# Variants of a nanobody against a mannitol phosphotransferase IIA component

The target was the mannitol-specific cryptic phosphotransferase enzyme IIA component of Escherichia coli O157:H7.

Target sequence: MRLSDYFPESSISVIHSAKDWQEAIDFSMVSLLDKNYISENYIQAIKDSTINNGPYYILAPGVAMPHARPECGALKTGMSLTLLEQGVYFPGNDEPIKLLIGLSAADADSHIGAIQALSELLCEEEILEQLLTASSEKQLADIISRG

Starting nanobody, numbered sequentially: QVQLVESGGGLVQAGGSLRLSCAASGRLLFITILGWYRQAPGKQRELVAAIDNVGKTVYGDFVKGRFTISRGNAKNTVYLQMNSLSVEDTAVYYCAAAFGSGDIRIVLNPAQIVYWGQGTQVTVSS

Computed backbone of the complex, before any changes:
Amino acid sequence: MRLSDYFPESSISVIHSAKDWQEAIDFSMVSLLDKNYISENYIQAIKDSTINNGPYYILAPGVAMPHARPECGALKTGMSLTLLEQGVYFPGNDEPIKLLIGLSAADADSHIGAIQALSELLCEEEILEQLLTASSEKQLADIISRG
Amino acid sequence: QVQLVESGGGLVQAGGSLRLSCAASGRLLFITILGWYRQAPGKQRELVAAIDNVGKTVYGDFVKGRFTISRGNAKNTVYLQMNSLSVEDTAVYYCAAAFGSGDIRIVLNPAQIVYWGQGTQVTVSS
Repeated sequence: MRLSDYFPESSISVIHSAKDWQEAIDFSMVSLLDKNYISENYIQAIKDSTINNGPYYILAPGVAMPHARPECGALKTGMSLTLLEQGVYFPGNDEPIKLLIGLSAADADSHIGAIQALSELLCEEEILEQLLTASSEKQLADIISRG
Repeated sequence: QVQLVESGGGLVQAGGSLRLSCAASGRLLFITILGWYRQAPGKQRELVAAIDNVGKTVYGDFVKGRFTISRGNAKNTVYLQMNSLSVEDTAVYYCAAAFGSGDIRIVLNPAQIVYWGQGTQVTVSS
């Protein structure tokens, strides 16, 4: 399954700013919620787990992959991509997050498969920097289509 | 890919201590959980301890406070301090890596482990 196959229509966005990390989570998940990939409980589960356990899904400076366990409301397997032009700070993290890769994985095999598809693209030396410095949804979509 | 290289195993007397280390290398971007499993002869692999990138930990029930997992400064190295060792702790100890999911207890299921080390032998003599 190619990486672009995980991204439903309108799931890639560029947003100027979020007022806090919770709104950034909302922005990262809204397309998945609207397309019935997740329930509202799933978004709340991400926020609750961040408060209780810390931001376990921060992957690199500036990059987060918000997600929760499938029983919290992952209905279909899919992804979103949200770039914040002005980054936002997450609890316990001293670097602002600009790139949010929203993930819904309906089961454990889909979870591993989705992350493996991401890692195949992001292992290329410049791709993460290209995503972080993109200026349009088209640029982001073009990069994702290369996977 | 990801490589996990264990060190620090060996022979130790009952009541003694060992410190295992595991160095992770390769494509680490999505590896947010590192940990240790062990397998004694005739038994299935079982979780010893795991730690995520925010410091949350989980331990197997048999550990009972004797072992401590920690991460090195670079966060790509994990250590297992094993104290009060007994003959029942004799096993091959495997470094293990998993993707994060918001609940570190997912690693209680070995199917959640995506990369395994080669293992290091720990032998506790009476």

All structures were modelled, and each outcome came from comparing predicted interfaces rather than from measurement.

## Mutant 1: F30L

The F30L variant was predicted to be a worse binder than the starting design, which remained the baseline. The change replaced an aromatic ring in CDR1 with a smaller aliphatic group. Neither design docked reliably, so no contacts could explain the loss.

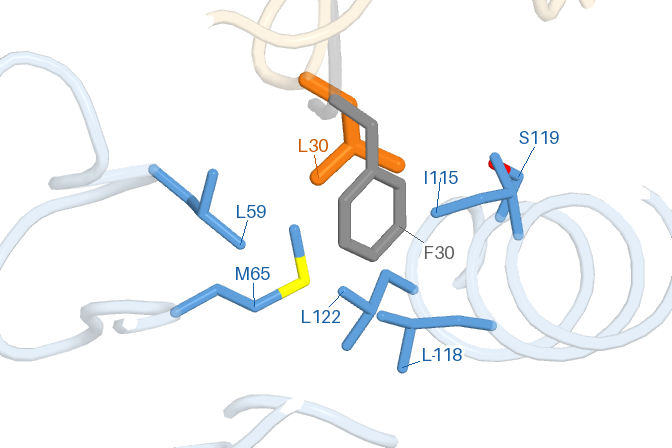
F30L, with the old side chain in gray, the new in orange, and target residues including Leu59, Met65 and Leu122 in blue. Dashes in these pictures mark polar contacts in a single prediction; the text goes by what most predictions agree on, which may be fewer bonds.

## Mutant 2: N53S

N53S slightly weakened predicted binding. Serine kept this CDR2 position polar while shortening it, and the nanobody's placement stayed uncertain.

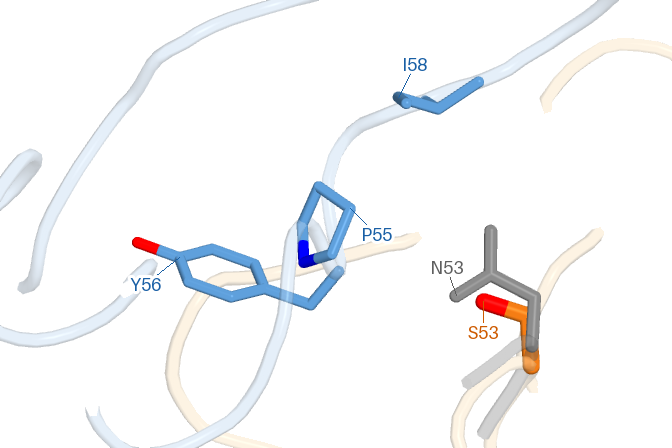
N53S beside target Pro55, Tyr56 and Ile58.

## Mutant 3: N53W

Introducing N53W gave looser predicted binding. A bulky indole at the same CDR2 position also failed to settle the complex, leaving no contacts to interpret.

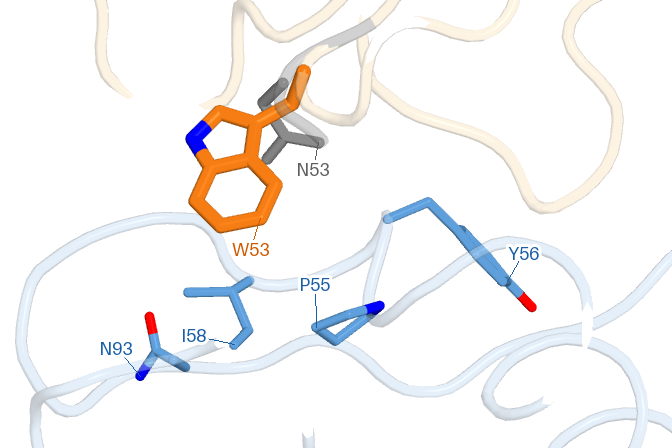
N53W with target Pro55, Tyr56, Ile58 and Asn93.

## Mutant 4: G102I

Following G102I, the target was expected to be bound about as well as by the baseline. The change put a branched side chain on a flexible CDR3 position and was not kept. With neither design reliably placed, the tie said little about the space there.

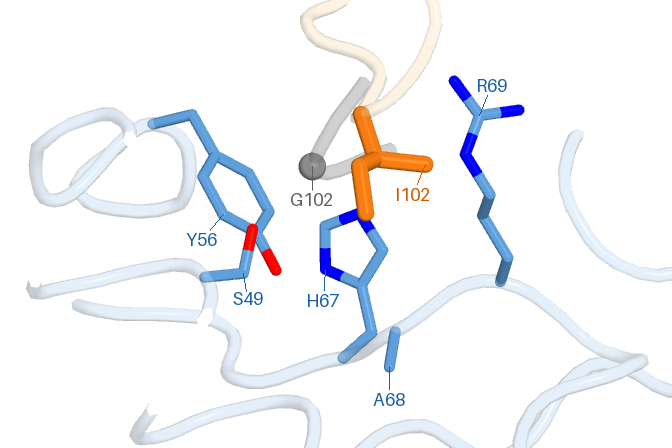
G102I among target Tyr56, His67, Ala68 and Arg69.

## Mutant 5: K56R, F99Y and Q112N

The variant combining K56R, F99Y and Q112N was predicted to be a far better binder than the baseline. A defined interface appeared. In CDR2, Arg56 lay against target Asn53 and Tyr56. In CDR3, Tyr99 covered Ile112, Ile115 and Gln116 of a target helix, and the binder's Asn112 also met target Ile112.

Arginine's flat guanidinium can rest on aromatic rings, and tyrosine plausibly suited a helix face that mixed hydrophobic and polar groups. The gain could not be assigned to any one change, and all three entered the new baseline.

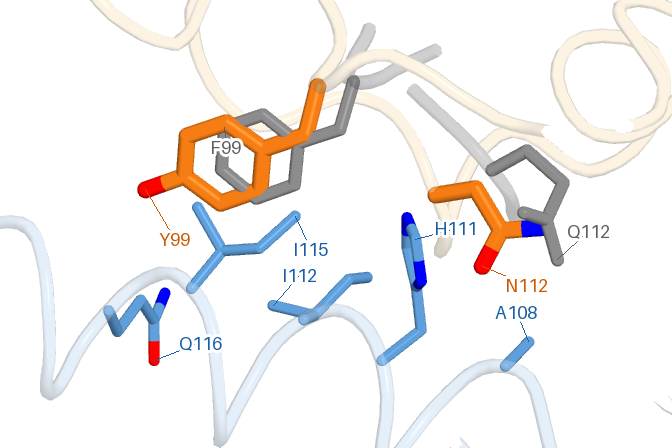
F99Y and Q112N with target Ile112, Ile115 and Gln116.

## Mutant 6: S101N

S101N left predicted binding essentially unchanged and was not kept. In CDR3, Ser101 had only grazed target Tyr56, His67 and His111. Asn101 rested against target Arg69 and His111, with a backbone-to-backbone hydrogen bond to that arginine. Binder Arg27 and Asp103 also gained salt bridges to target Glu120 and Arg69, respectively. These polar contacts may have only repaid the cost of displacing water.

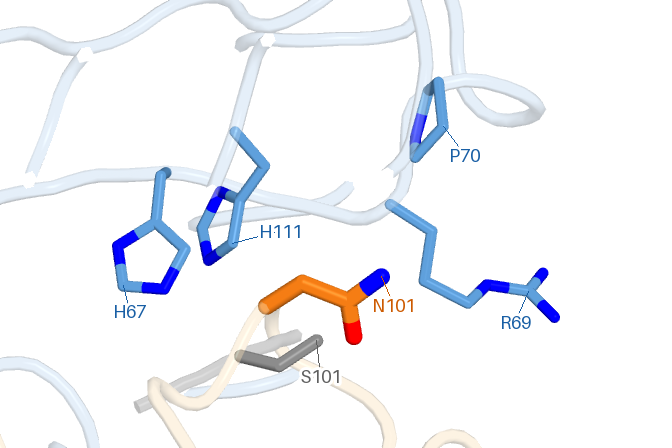
S101N near target His67, Arg69 and His111.

## Mutant 7: Y99M

With Y99M introduced, predicted binding became far looser. Tyr99 had spanned target Ile112, Ile115 and Gln116, whereas the methionine mutant had no dependable placement. A flexible chain probably could not replace the broad, rigid ring on this helix, and tyrosine stayed.

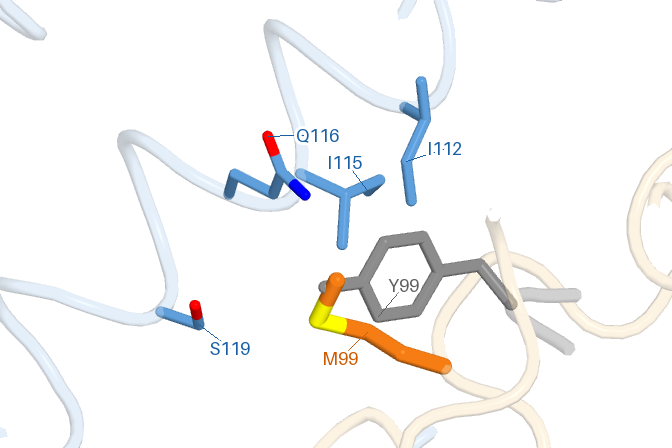
Y99M beside target Ile112, Ile115, Gln116 and Ser119.

## Mutant 8: R56W

After R56W, the target was expected to be bound far less well than by the baseline. Binder Arg56 had contacted target Asn53 and Tyr56, but with tryptophan the docking became uncertain. This suggested that a flat group alone was insufficient, and that arginine's reach or polarity mattered. Arginine was retained.

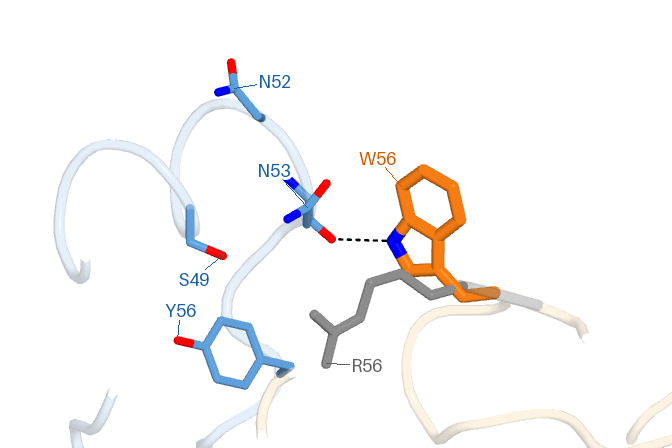
R56W with target Ser49, Asn52, Asn53 and Tyr56.

## Mutant 9: G102A

The G102A variant was a better predicted binder than the baseline and replaced it. Gly102 had made only glancing contact with target Tyr56, His67, Ala68 and Arg69. Ala102 nestled against these loop residues, and its backbone hydrogen-bonded to the histidine. The methyl group probably filled a small hollow and may have steadied CDR3.

In CDR1, Phe30 gained a backbone hydrogen bond with target Leu59, while binder Asn53 lost its bond to the backbone of target Tyr56.

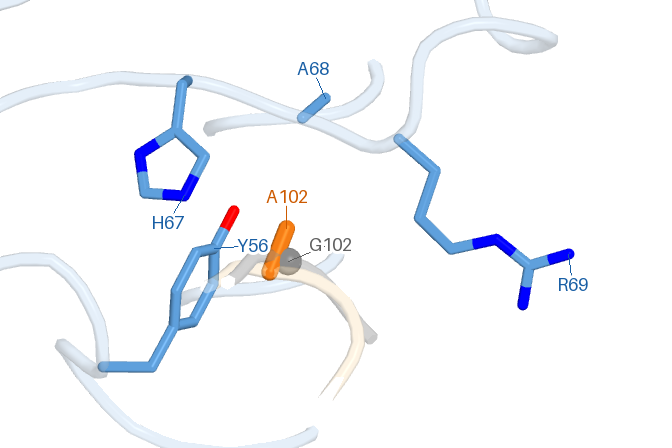
G102A among target Tyr56, His67, Ala68 and Arg69.

## Mutant 10: Y99L

Y99L greatly weakened predicted binding and was dropped. Leu99 still reached target Ile112 and Ile115 but lacked tyrosine's contact with Gln116, and binder Arg27 lost its salt bridge to target Glu125. Together with Y99M, this implied that position 99 needed more than hydrophobicity, perhaps the ring, the hydroxyl or both.

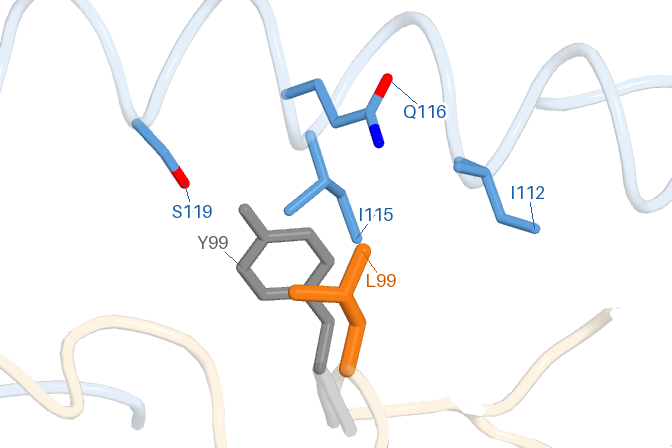
Y99L facing target Ile112, Ile115 and Gln116.

## Mutant 11: F30W

Introducing F30W held predicted binding about steady. Phe30 had occupied a largely hydrophobic target patch formed by Leu59, Ala60, Met65, Ile115, Leu118, Ser119 and Leu122. Trp30 kept the backbone bond to target Leu59 and the contacts with Ser119 and Leu122, exchanging the others for Val63. The patch apparently accepted either aromatic, and phenylalanine stayed.

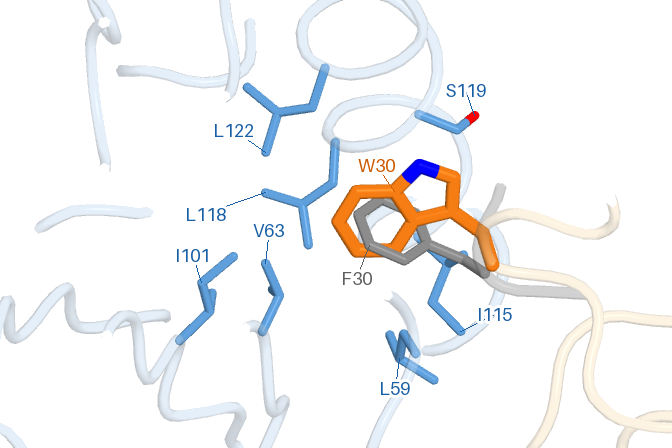
F30W with target Leu59, Val63, Ser119 and Leu122.

## Mutant 12: A102P

Following A102P, the target was predicted to be bound far worse than by the baseline. Pro102 touched the same target residues as alanine but lost the backbone hydrogen bond to target His67. Proline has no amide hydrogen to donate and restricts loop shape, either of which could explain the loss. Alanine was retained.

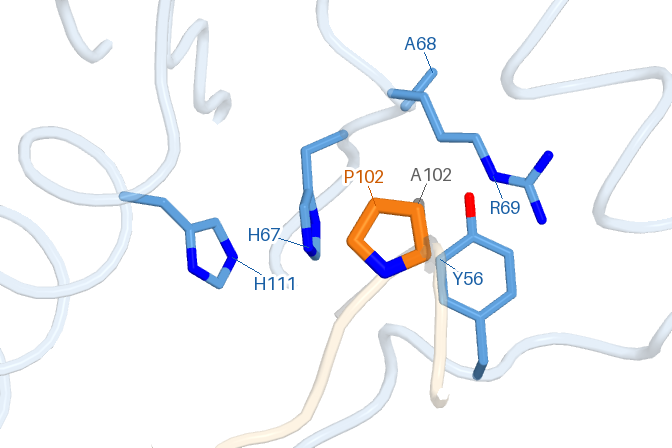
A102P near target Tyr56, His67, Ala68 and Arg69.

## Mutant 13: N112G

The N112G variant was computed to be about as good a binder as the baseline and was not carried forward. Binder Asn112 had leaned on target Ile112, which glycine only brushed, although binder Ile106 now made contact there. The asparagine side chain therefore seemed dispensable.

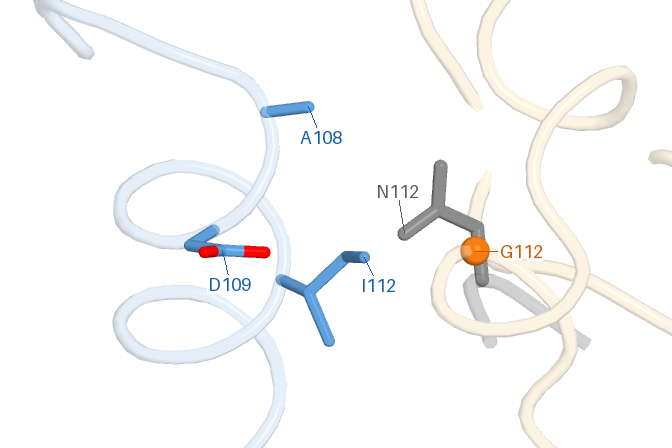
N112G beside target Ala108, Asp109 and Ile112.

## Mutant 14: G100Y

G100Y sharply weakened predicted binding. The backbone of Gly100 had hydrogen-bonded to target His111, whereas the tyrosine mutant could not be placed with confidence. CDR3 probably ran too close to the target here to admit a ring, or needed glycine's backbone angles. Glycine stayed.

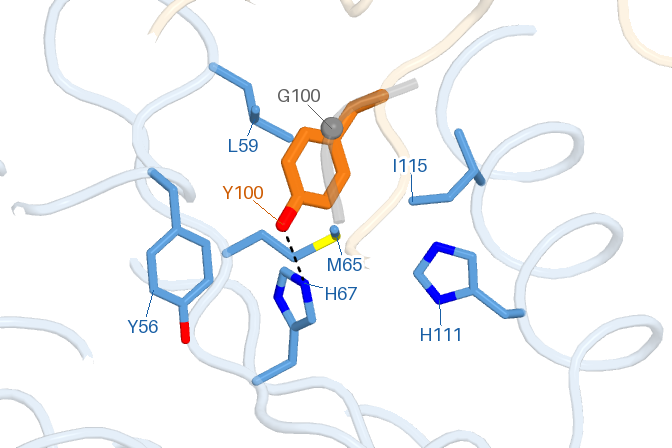
G100Y among target Met65, His67, His111 and Ile115.

## Mutant 15: D103E

With D103E introduced, predicted binding was probably looser. In CDR3, Asp103 had rested against target Arg69, and the longer glutamate added a salt bridge to it. Meanwhile, binder Arg27 lost its bridge to target Glu125. This exchange did not clearly explain the result, and the change was dropped.

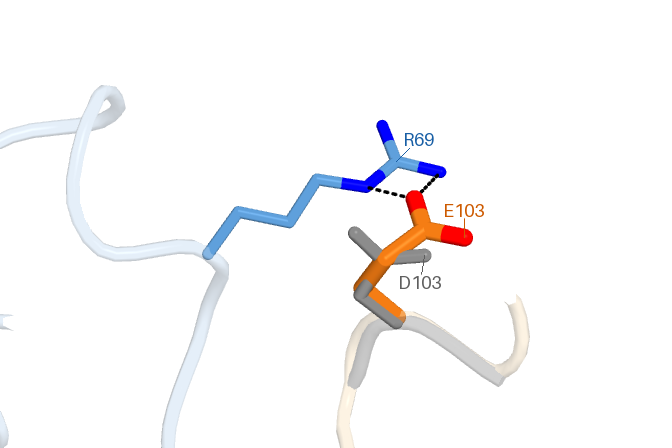
D103E next to target Arg69.

## Mutant 16: N53W

After N53W was made in the current baseline, the target was expected to be bound less well. Trp53 kept asparagine's hydrogen bond to the backbone of target Ile58 and added packing against Ile58 and Leu59. However, binder Val54 lost contact with target Gly54, as did binder Arg27 with target Glu125. The indole may have displaced neighbouring loops, although size alone could not explain the earlier slight loss with serine. Asparagine stayed.

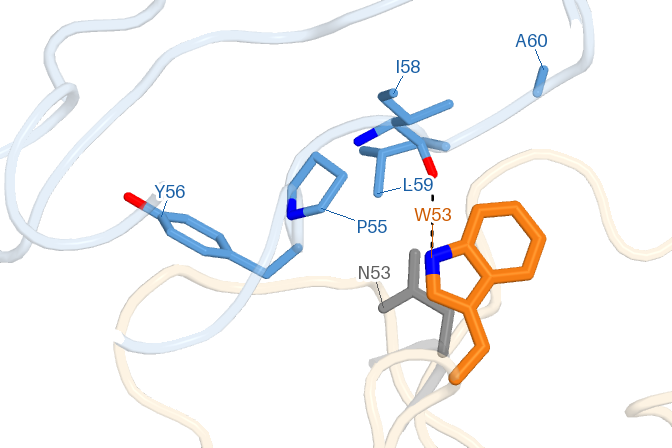
N53W with target Tyr56, Ile58 and Leu59.

## Mutant 17: R27D

The R27D variant was a slightly better predicted binder and became the baseline. In CDR1, Arg27 had hydrogen-bonded to the backbone of target Leu122 and Cys123 and formed a salt bridge with Glu125. The shorter, oppositely charged Asp27 simply lay against target Cys123.

Those local contacts did not explain the gain, which may have come from the loops resettling. Binder Leu29 and Asn53 regained contacts with target Leu59 and Tyr56, respectively, though binder Phe30 lost its backbone bond.

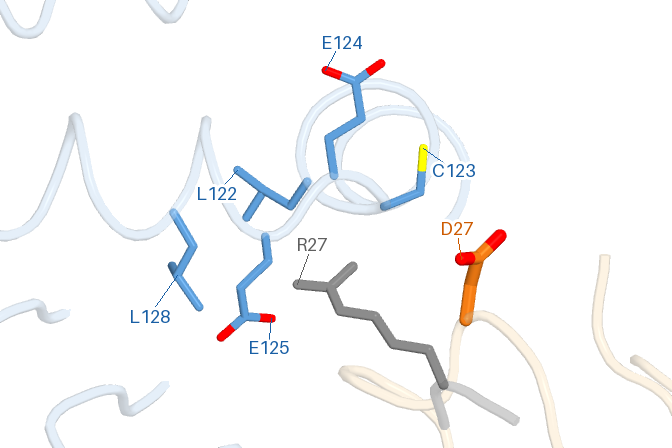
R27D beside target Leu122, Cys123 and Glu125.

## Mutant 18: A102L

A102L greatly weakened predicted binding and was dropped. Ala102 had fitted against target Tyr56, Ala68 and Arg69 while bonding to His67, but leucine left the complex without a reliable arrangement. It probably overfilled the hollow. The similarly sized isoleucine had been neutral only in the starting design, which had no defined interface to lose.

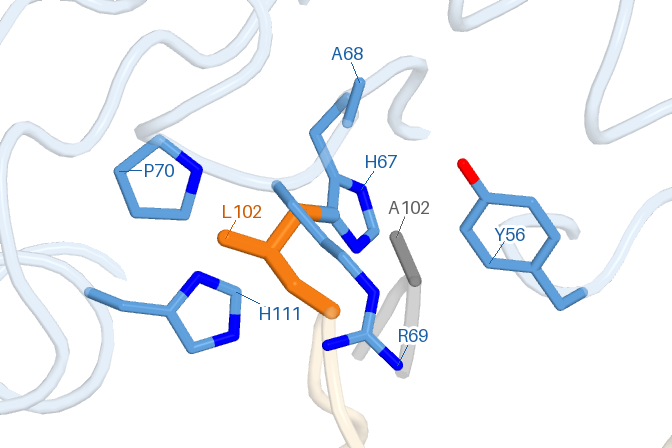
A102L among target Tyr56, His67, Ala68 and Arg69.

## Mutant 19: S101Y, A102E and D103G

Introducing S101Y, A102E and D103G together gave far looser predicted binding, and none was kept. This CDR3 stretch had lain along target Tyr56 and His67 to Arg69, but the mutant's docking was uncertain. Crowding by Glu102 would fit the leucine result, although the added ring at 101 or the lost aspartate at 103 could also have contributed.

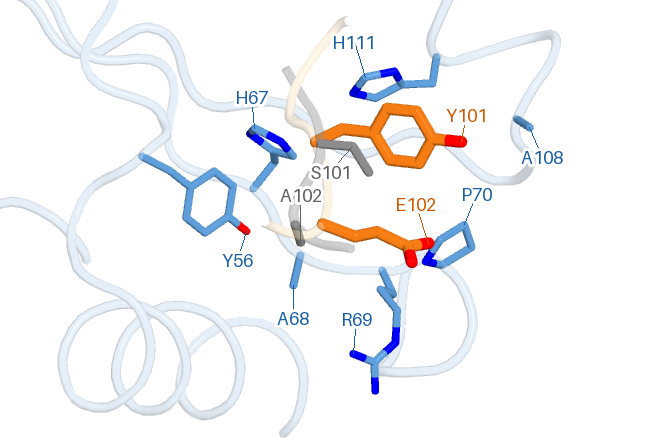
A102E and S101Y with target Tyr56, His67, Arg69 and His111.

## The final design

The best design carried R27D, K56R, F99Y, G102A and Q112N. It was predicted to bind far better than the start, with a confidently modelled interface.

Final sequence: QVQLVESGGGLVQAGGSLRLSCAASGDLLFITILGWYRQAPGKQRELVAAIDNVGRTVYGDFVKGRFTISRGNAKNTVYLQMNSLSVEDTAVYYCAAAYGSADIRIVLNPANIVYWGQGTQVTVSS

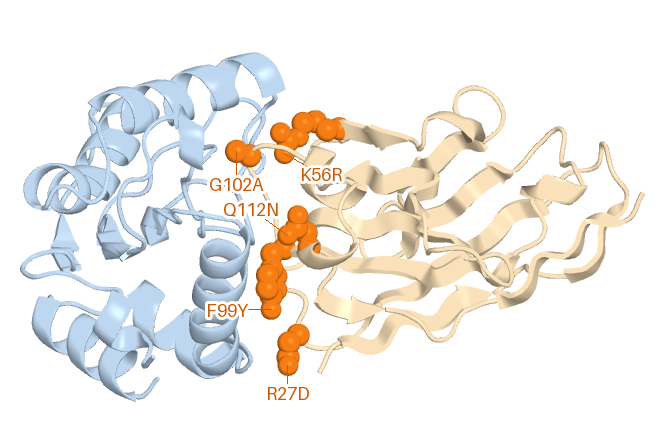
The final complex, with the target in pale blue, the binder in pale orange and side chains that differ from the start as orange spheres.

## What the predictions favored

In CDR3, the predictions favored tyrosine at 99 across target Ile112, Ile115 and Gln116. They also favored small residues where the binder's backbone formed hydrogen bonds: glycine at 100 by target His111, and alanine at 102 by target His67. Aspartate at 103, beside target Arg69, was probably preferable to glutamate.

In CDR2, they favored arginine at 56 against target Asn53 and Tyr56, and asparagine at 53 bonding to the target's loop backbone. In CDR1, either phenylalanine or tryptophan at 30 suited the hydrophobic patch around target Leu59 and Leu122, and aspartate had a slight edge over arginine at 27. Binder positions 101 and 112 tolerated the single changes tried.

The changes to avoid were aliphatic replacements at 99, bulk at 100 or 102, proline at 102, and tryptophan at 53 or 56. Added salt bridges did not reliably improve predicted binding, which appeared to depend more on a close fit that preserved the backbone hydrogen bonds of CDR3.